# Editing a nanobody against BauB

The target is the bacterial beta-alanine degradation protein BauB, and the binder is a 112-residue nanobody. All structures and outcomes described here are computed, and none has been measured in an experiment.

Target sequence: MQRNKAKSEVQVDNQQVRITKYIFQPDDETGMHKHEYDYVITPIIGGNILLIDAKENKNDAILIASESYFRRAGVEHNVINKSSKVLIFVEIELKK

Starting nanobody: EVQLVESGGGLVQAGGSLRLSCVASGIDLSYDNLAWYRQPPGNERDWVATIGVLSTKYADSVKGRFTVSRDNAKNTLYLQMNSLEPEDTATYYCWDMADDIWGQGTLVTVSS

Structure prediction before any mutation:
Amino acid sequence: MQRNKAKSEVQVDNQQVRITKYIFQPDDETGMHKHEYDYVITPIIGGNILLIDAKENKNDAILIASESYFRRAGVEHNVINKSSKVLIFVEIELKK
Amino acid sequence: EVQLVESGGGLVQAGGSLRLSCVASGIDLSYDNLAWYRQPPGNERDWVATIGVLSTKYADSVKGRFTVSRDNAKNTLYLQMNSLEPEDTATYYCWDMADDIWGQGTLVTVSS
């Protein structure tokens, strides 16, 4: 099965930060990617996600609207919207 | 070396209580978003609870019975489980969301 990619909208990109809004329809994915910067995720519309790491380990997680969290650089994963509704989060990358 | 180690699991009768601990080494859990997940035998891993700096959230199935807490001085995440039911039988895992690190799990068995 081939999934569609989440839509992305760069909101800010300067020397300090890059801020991107991601919009996932049900079953949309980011594709496997590795984060070069530390980053914050702020869910706008939450839901169940499936996280697949570079070793193909699968872990279910939940994004909760307005509950931001921090992730360190080096995370490599594919993020999939496993809810039946649109899922939206804002990613804030910290360039230093 | 970075690791998370869960403990406190075991066999308990329905209605009983257990307190799980998750101790980190090699990383500082302070201010990280942390979570408990569980995997019932033969099933997928389910979310149990998440703790941030100022908030806690719980799955509906555990609200009012389970309490997540943290002790930053001990670098430890806790899960207090009260009024346990056979459906709570699972291997319980802690997750450091910032570092994307999971523990190895601790088995909880609730007998009727």

Residues are numbered sequentially along each chain, without an antibody numbering scheme. Edits always refer to the binder, and each variant is built on and compared with the incumbent, the best design so far.

The starting nanobody lies mainly against two target strands and the loop between them, from N59 to R72. Its framework covers one end: Y37 hydrogen-bonds to the backbone of target D60 and I62, R45 and W102 meet target N59, and W47 rests on target I62 and I64. Binder E44 sits near the like-charged target D60. In CDR2, S55 and K57 reach target E67, with K57 also touching I64.

Binder W95 lies against target L51 and A61, binder N33 and M97 against target Y69, and binder A98 against target F70. Binder D32 and D99 form salt bridges with target R72, as does binder D100 with target R71.

## 1. D32E/D99L

D32 in CDR1 and D99 in CDR3 both pair with target R72. This variant lengthens the first acid and replaces the second with leucine. The combination is predicted to be deleterious, and the binder has no reliable placement. Losing a charge beside the arginine is a plausible cause, though the edits are not separated.

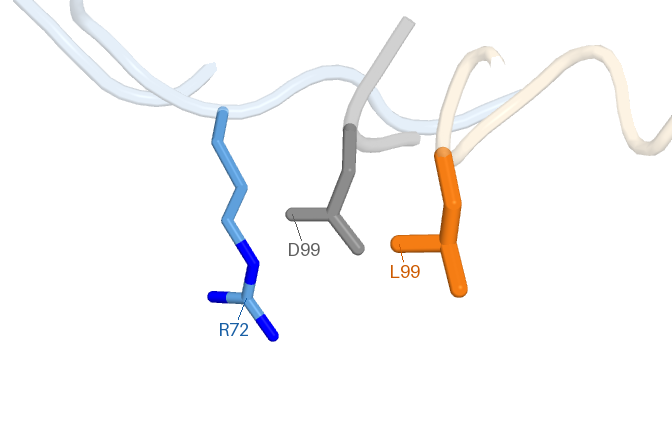
D99L beside target R72, with the old side chain in gray, the new one in orange and the target in blue. Dashes in these pictures mark polar contacts in a single prediction; the discussion ignores those that don't recur across predictions.

## 2. D100R

D100 in CDR3 lies against target R71 and forms a salt bridge with it. With arginine here, the nanobody is predicted to bind more weakly. No dependable pose emerges, probably because an attractive pair gives way to neighboring positive charges.

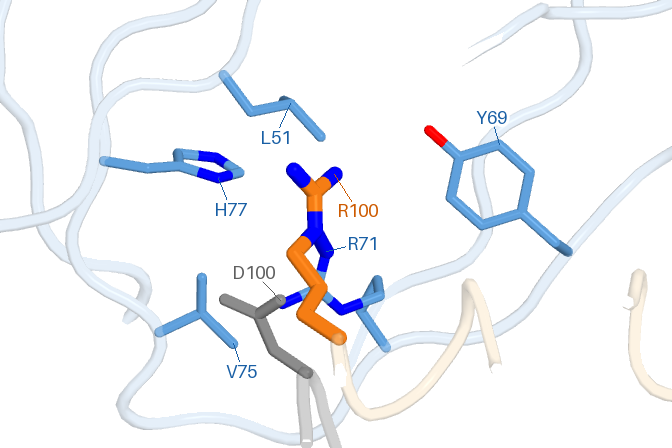
D100R with target L51, Y69, R71, V75 and H77.

## 3. D100H

The same aspartate, the partner of target R71, becomes histidine. The result is a predicted loss, with the binding geometry left uncertain. Histidine is mostly uncharged, which suggests that avoiding repulsion is not enough and the negative charge itself matters.

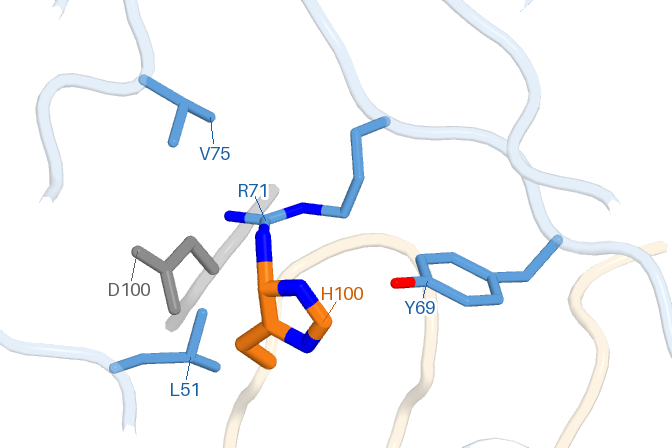
D100H with target L51, Y69, R71 and V75.

## 4. L29I

L29 in CDR1 has no lasting contact with the target, and isoleucine moves its branch point closer to the backbone. The edit is predicted to be neutral and is not kept. I29 also stays off the interface, which likely explains the indifference.

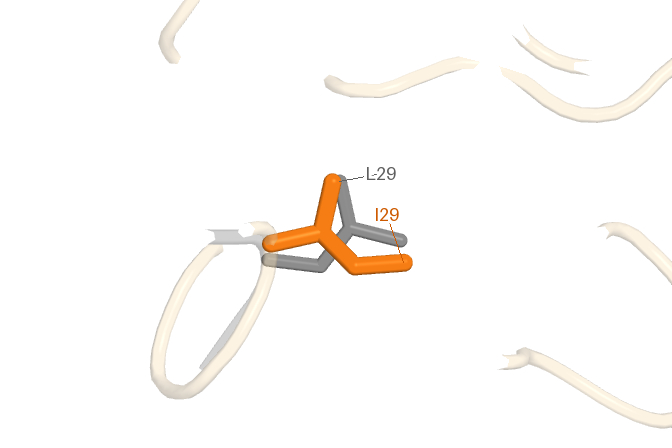
L29I, with no target residue near enough to draw.

## 5. D32S

Serine replaces D32, one of the acids paired with target R72. This is predicted to diminish binding, so the starting design remains the incumbent. The variant cannot be placed with confidence. A short, neutral hydroxyl apparently cannot substitute for the salt bridge, even with binder D99 still present.

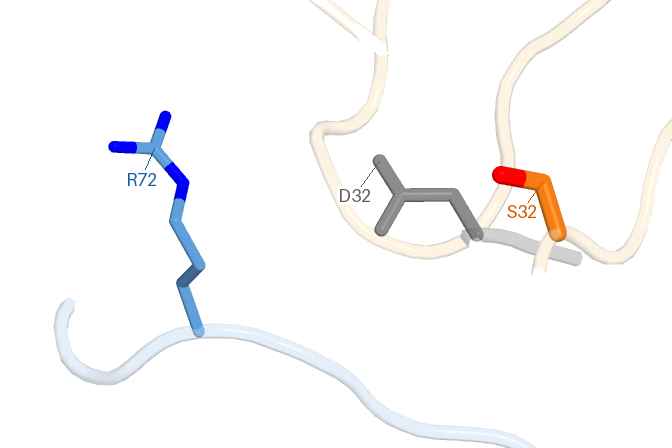
D32S beside target R72.

## 6. N33Q/A98S

N33 in CDR1 touches target Y69, while A98 in CDR3 rests on target F70 and shares a backbone hydrogen bond with target R72. Together, the edits are predicted to be beneficial, and this variant becomes the incumbent.

The pose shifts. Q33 lies against target E67 and bonds to its backbone, and the S98 backbone pairs with that of target F70. CDR2 gains contacts: T50 meets target I64, and the backbones of V53 and L54 bond to target E67. Binder Y37 lets go of target A61 and I62, while binder E44 no longer sits near target D60. Closer CDR2 engagement and less repulsion may explain the gain, but neither edit can be credited alone.

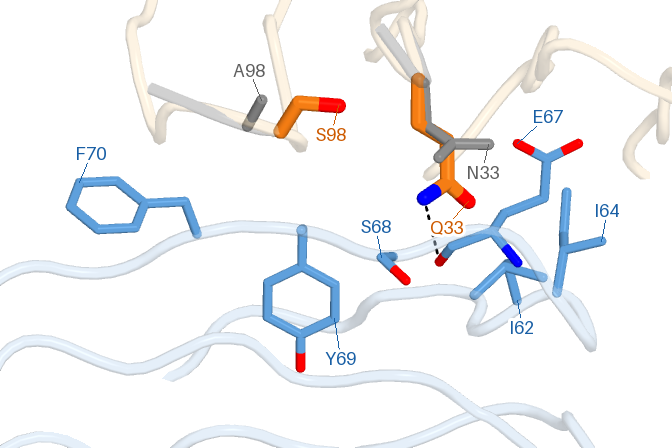
N33Q/A98S with target I62, I64 and E67 through F70, the old binder overlaid on the new pose.

## 7. S55R/S98L

S55 in CDR2 only grazes target I64 and E67, and S98 pairs backbone to backbone with target F70. Enlarging both brings a large predicted loss and leaves no trustworthy pose. Leucine may crowd the close backbone approach, although the arginine could also be responsible.

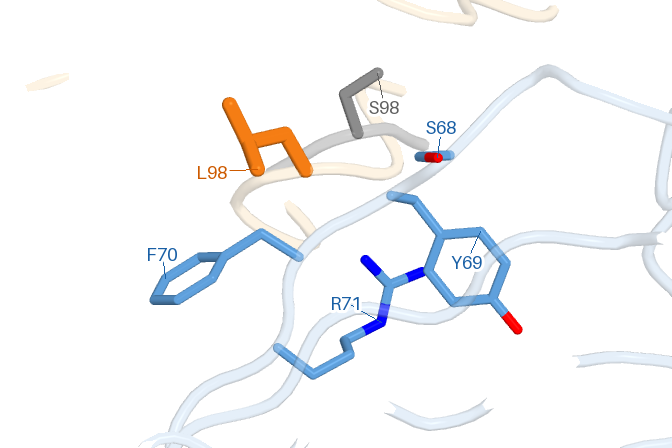
S98L overlaid on the earlier design's pose, with target S68, Y69, F70 and R71.

## 8. S55E

S55, in light contact with target I64 and E67, becomes glutamate. The edit is predicted to be harmless but offers no advantage, and the incumbent stays. E55 reaches target I64 while binder T50 loses its contact there. The two changes may cancel, and a negative charge near target E67 may also limit any benefit.

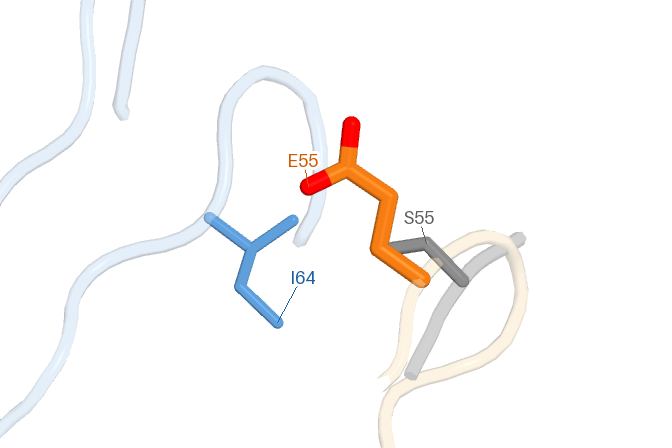
S55E beside target I64.

## 9. Q33K

Q33 touches target E67 and hydrogen-bonds to its backbone. Lysine in its place is predicted to be harmful, and the complex has no well-defined arrangement. Despite the nearby acid, a charged group may be poorly accommodated so close to the hydrophobic side chains of target I64 and Y69.

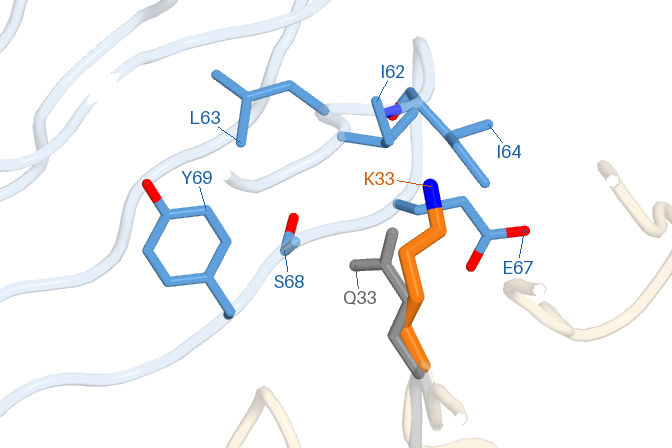
Q33K overlaid on the earlier design's pose, with target I62 through I64 and E67 through Y69.

## 10. Q33V

Valine replaces Q33, removing the amide that bonds to the backbone of target E67. The variant is predicted to bind more tightly and takes over as incumbent. V33 sits against target Y69, and the binder's S55 backbone gains a hydrogen bond to target E67, although binder D100 loses its packing against target R71. A compact, nonpolar side chain seems to suit the aromatic surface better than a long, polar one.

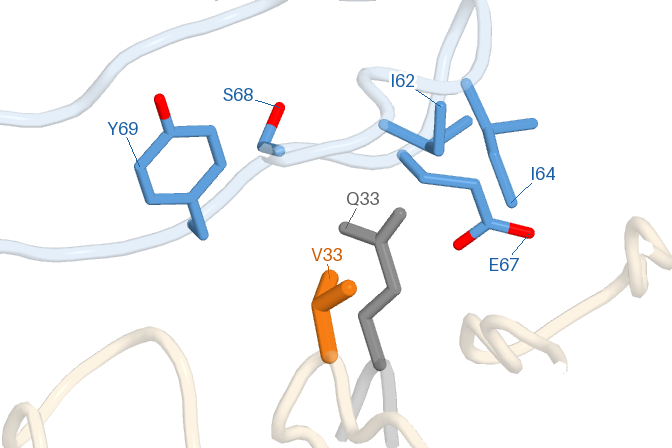
Q33V with target I62, I64, E67, S68 and Y69.

## 11. S55Q

S55 now hydrogen-bonds to target E67 through both backbone and side chain. Glutamine is predicted to boost binding and is carried forward. Q55 keeps the backbone bond, lies along target I64 and E67, and adds hydrogen bonds to target S66 and the backbone of target A65. Its neutral amide can both donate and accept hydrogen bonds, which may suit this loop better than glutamate does, though that edit was made on an earlier incumbent.

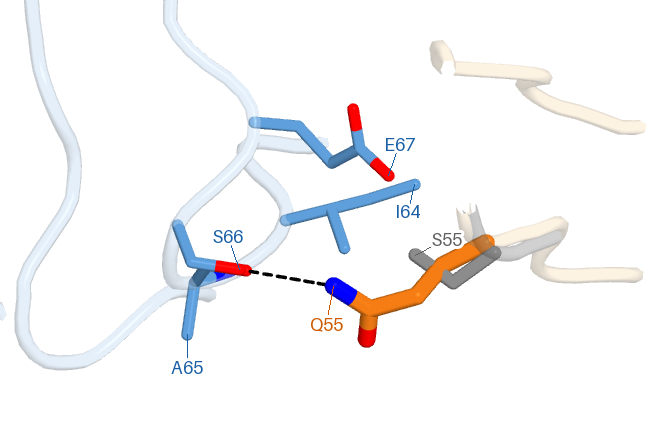
S55Q with target I64, A65, S66 and E67.

## 12. T50I

T50 in CDR2 rests on target I64, and isoleucine swaps its hydroxyl for more hydrocarbon. The edit is predicted to be strongly deleterious. I50 contacts target A61 and I62 instead. Binder W47 and L54 gain contacts, but Q55 loses its bond to target S66, W95 leaves target A61, and binder D46 approaches the like-charged target D60. The added bulk appears to disturb the fit well beyond the edited site.

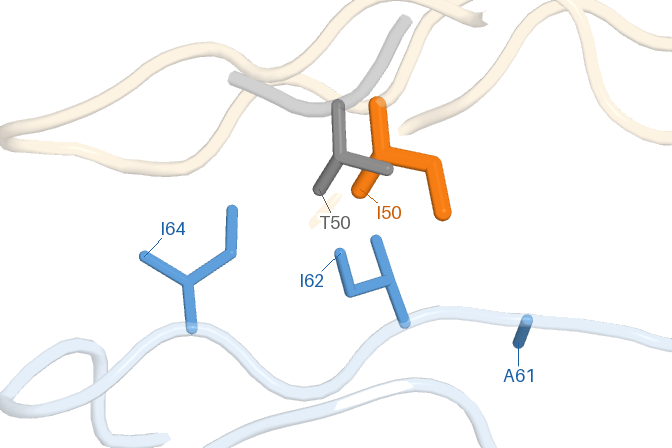
T50I with target A61, I62 and I64.

## 13. D99E

D99 forms a salt bridge with target R72, and glutamate extends the acid by one methylene. This is a predicted gain, giving a new incumbent. E99 makes the same salt bridge, so the contacts alone do not explain the difference. Extra reach might allow a more relaxed pairing.

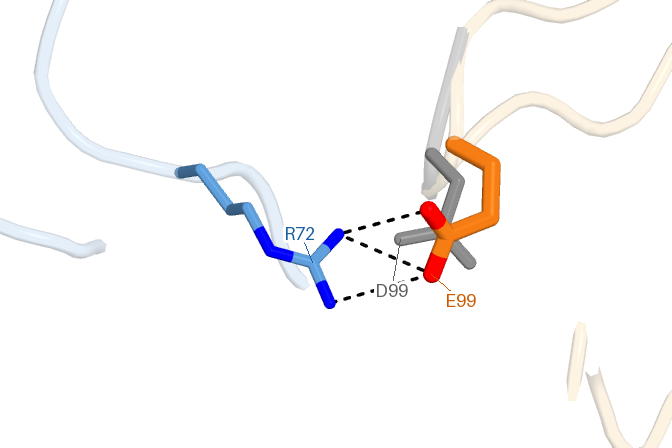
D99E beside target R72.

## 14. K57Y

K57 in CDR2 lies against target I64. Tyrosine here is predicted to diminish binding. Y57 touches the same residue, leaving no clear explanation in the contacts. Lysine's flexibility, or its positive charge in the vicinity of target E67, may be worth more than a ring.

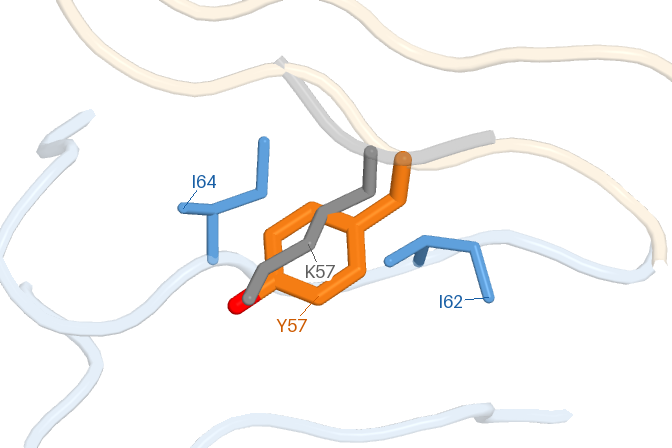
K57Y with target I62 and I64.

## 15. S98Y

In the incumbent, S98 hydrogen-bonds to the backbone of target F70. The tyrosine variant is predicted to bind much more weakly. Y98 rests on target F70 and bonds to target R72, and binder D100 regains packing against target R71, but the bond to the F70 backbone is gone. As with the leucine-containing variant, the likely lesson is that this position needs a small residue.

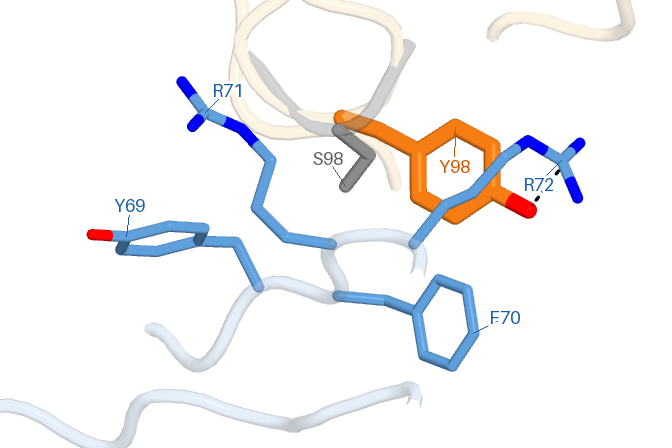
S98Y with target Y69, F70, R71 and R72.

## 16. T50N

Asparagine replaces T50, which sits against target I64. A large predicted loss follows. N50 keeps that contact and adds a hydrogen bond to the backbone of target I62, while binder M97 loses contact with target L63. Burying an amide may cost more than the new bond returns. Taken with T50I, this points to a site that fits threonine's size and shape closely.

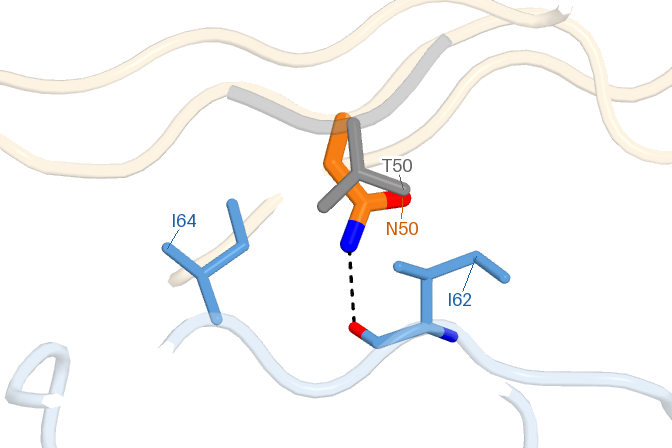
T50N with target I62 and I64.

## 17. L54I

L54 in CDR2 bonds to target E67 through its backbone. Isoleucine is predicted to be neutral, and leucine is retained. I54 makes the same bond, which presumably depends little on how the side chain branches.

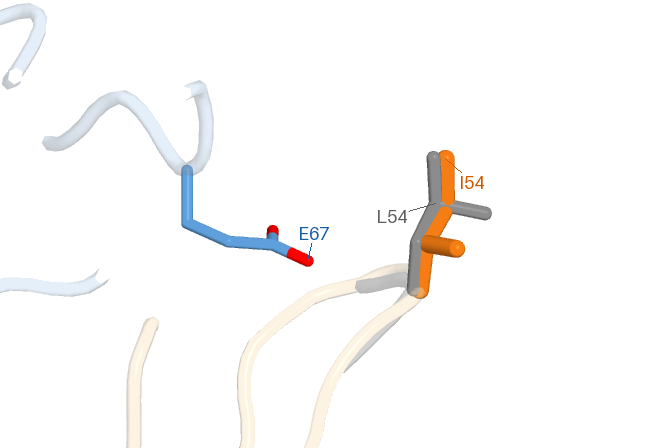
L54I beside target E67.

## 18. V33Y/E99S

V33 now only brushes target E67, S68 and Y69, while E99 pairs with target R72. The two edits together are predicted to be harmful, and the incumbent stands.

Y33 spreads across target L63, I64, E67 and Y69 and bonds to the target backbone, but S99 makes no lasting contact. Binder L54 and K57 gain contacts, whereas T50 leaves target I64 and Q55 loses its bond to target S66 and its packing against E67. The missing salt bridge and rearranged CDR2 may outweigh the ring's contacts, but neither edit is isolated.

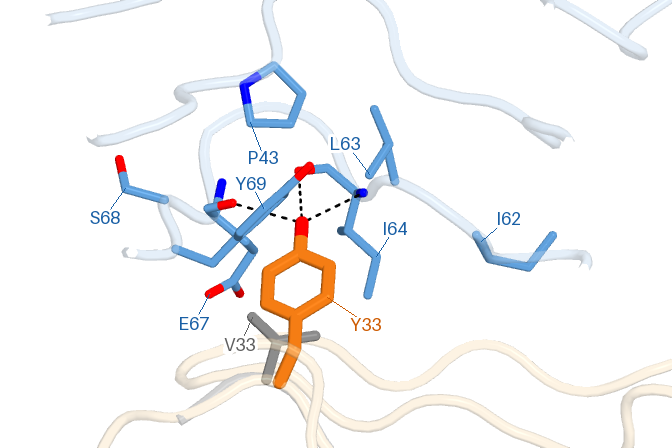
V33Y with target P43, I62 through I64 and E67 through Y69.

## The final design

The best design is variant 13, which carries N33V/S55Q/A98S/D99E relative to the start. It is predicted to bind far more tightly than the starting nanobody, and its interface is modelled with confidence.

Final sequence: EVQLVESGGGLVQAGGSLRLSCVASGIDLSYDVLAWYRQPPGNERDWVATIGVLQTKYADSVKGRFTVSRDNAKNTLYLQMNSLEPEDTATYYCWDMSEDIWGQGTLVTVSS

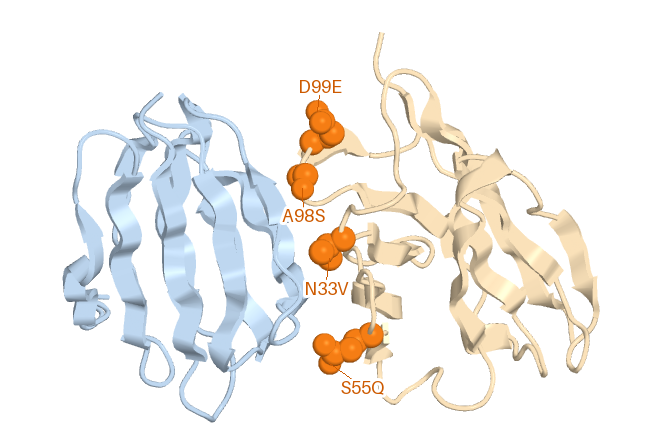
The final complex, with the target in pale blue, the binder in pale orange and the side chains that differ from the start as orange spheres.

## What BauB wants from a binder

The predictions favor acids facing target R71 and R72: aspartate at binder positions 32 and 100, and glutamate at 99. Every variant that removes one of these charges is a predicted loss. Nearby, they favor a compact valine at binder position 33 and a small residue at 98, where serine bonds to the backbone of target F70.

Along the target loop from I64 to E67, the preferred binder residues are threonine at 50, glutamine at 55 and lysine at 57, supported by backbone hydrogen bonds from 53 and 54. Binder Y37, W47, W95, M97 and W102 cover the target strands, although no variant tests them.

The predictions argue against lysine at binder position 33, isoleucine or asparagine at 50, tyrosine at 57 and bulk at 98. Added contacts alone are a poor guide on this surface, where the favored side chains preserve the charge pairs and leave room for hydrogen bonds to the target backbone.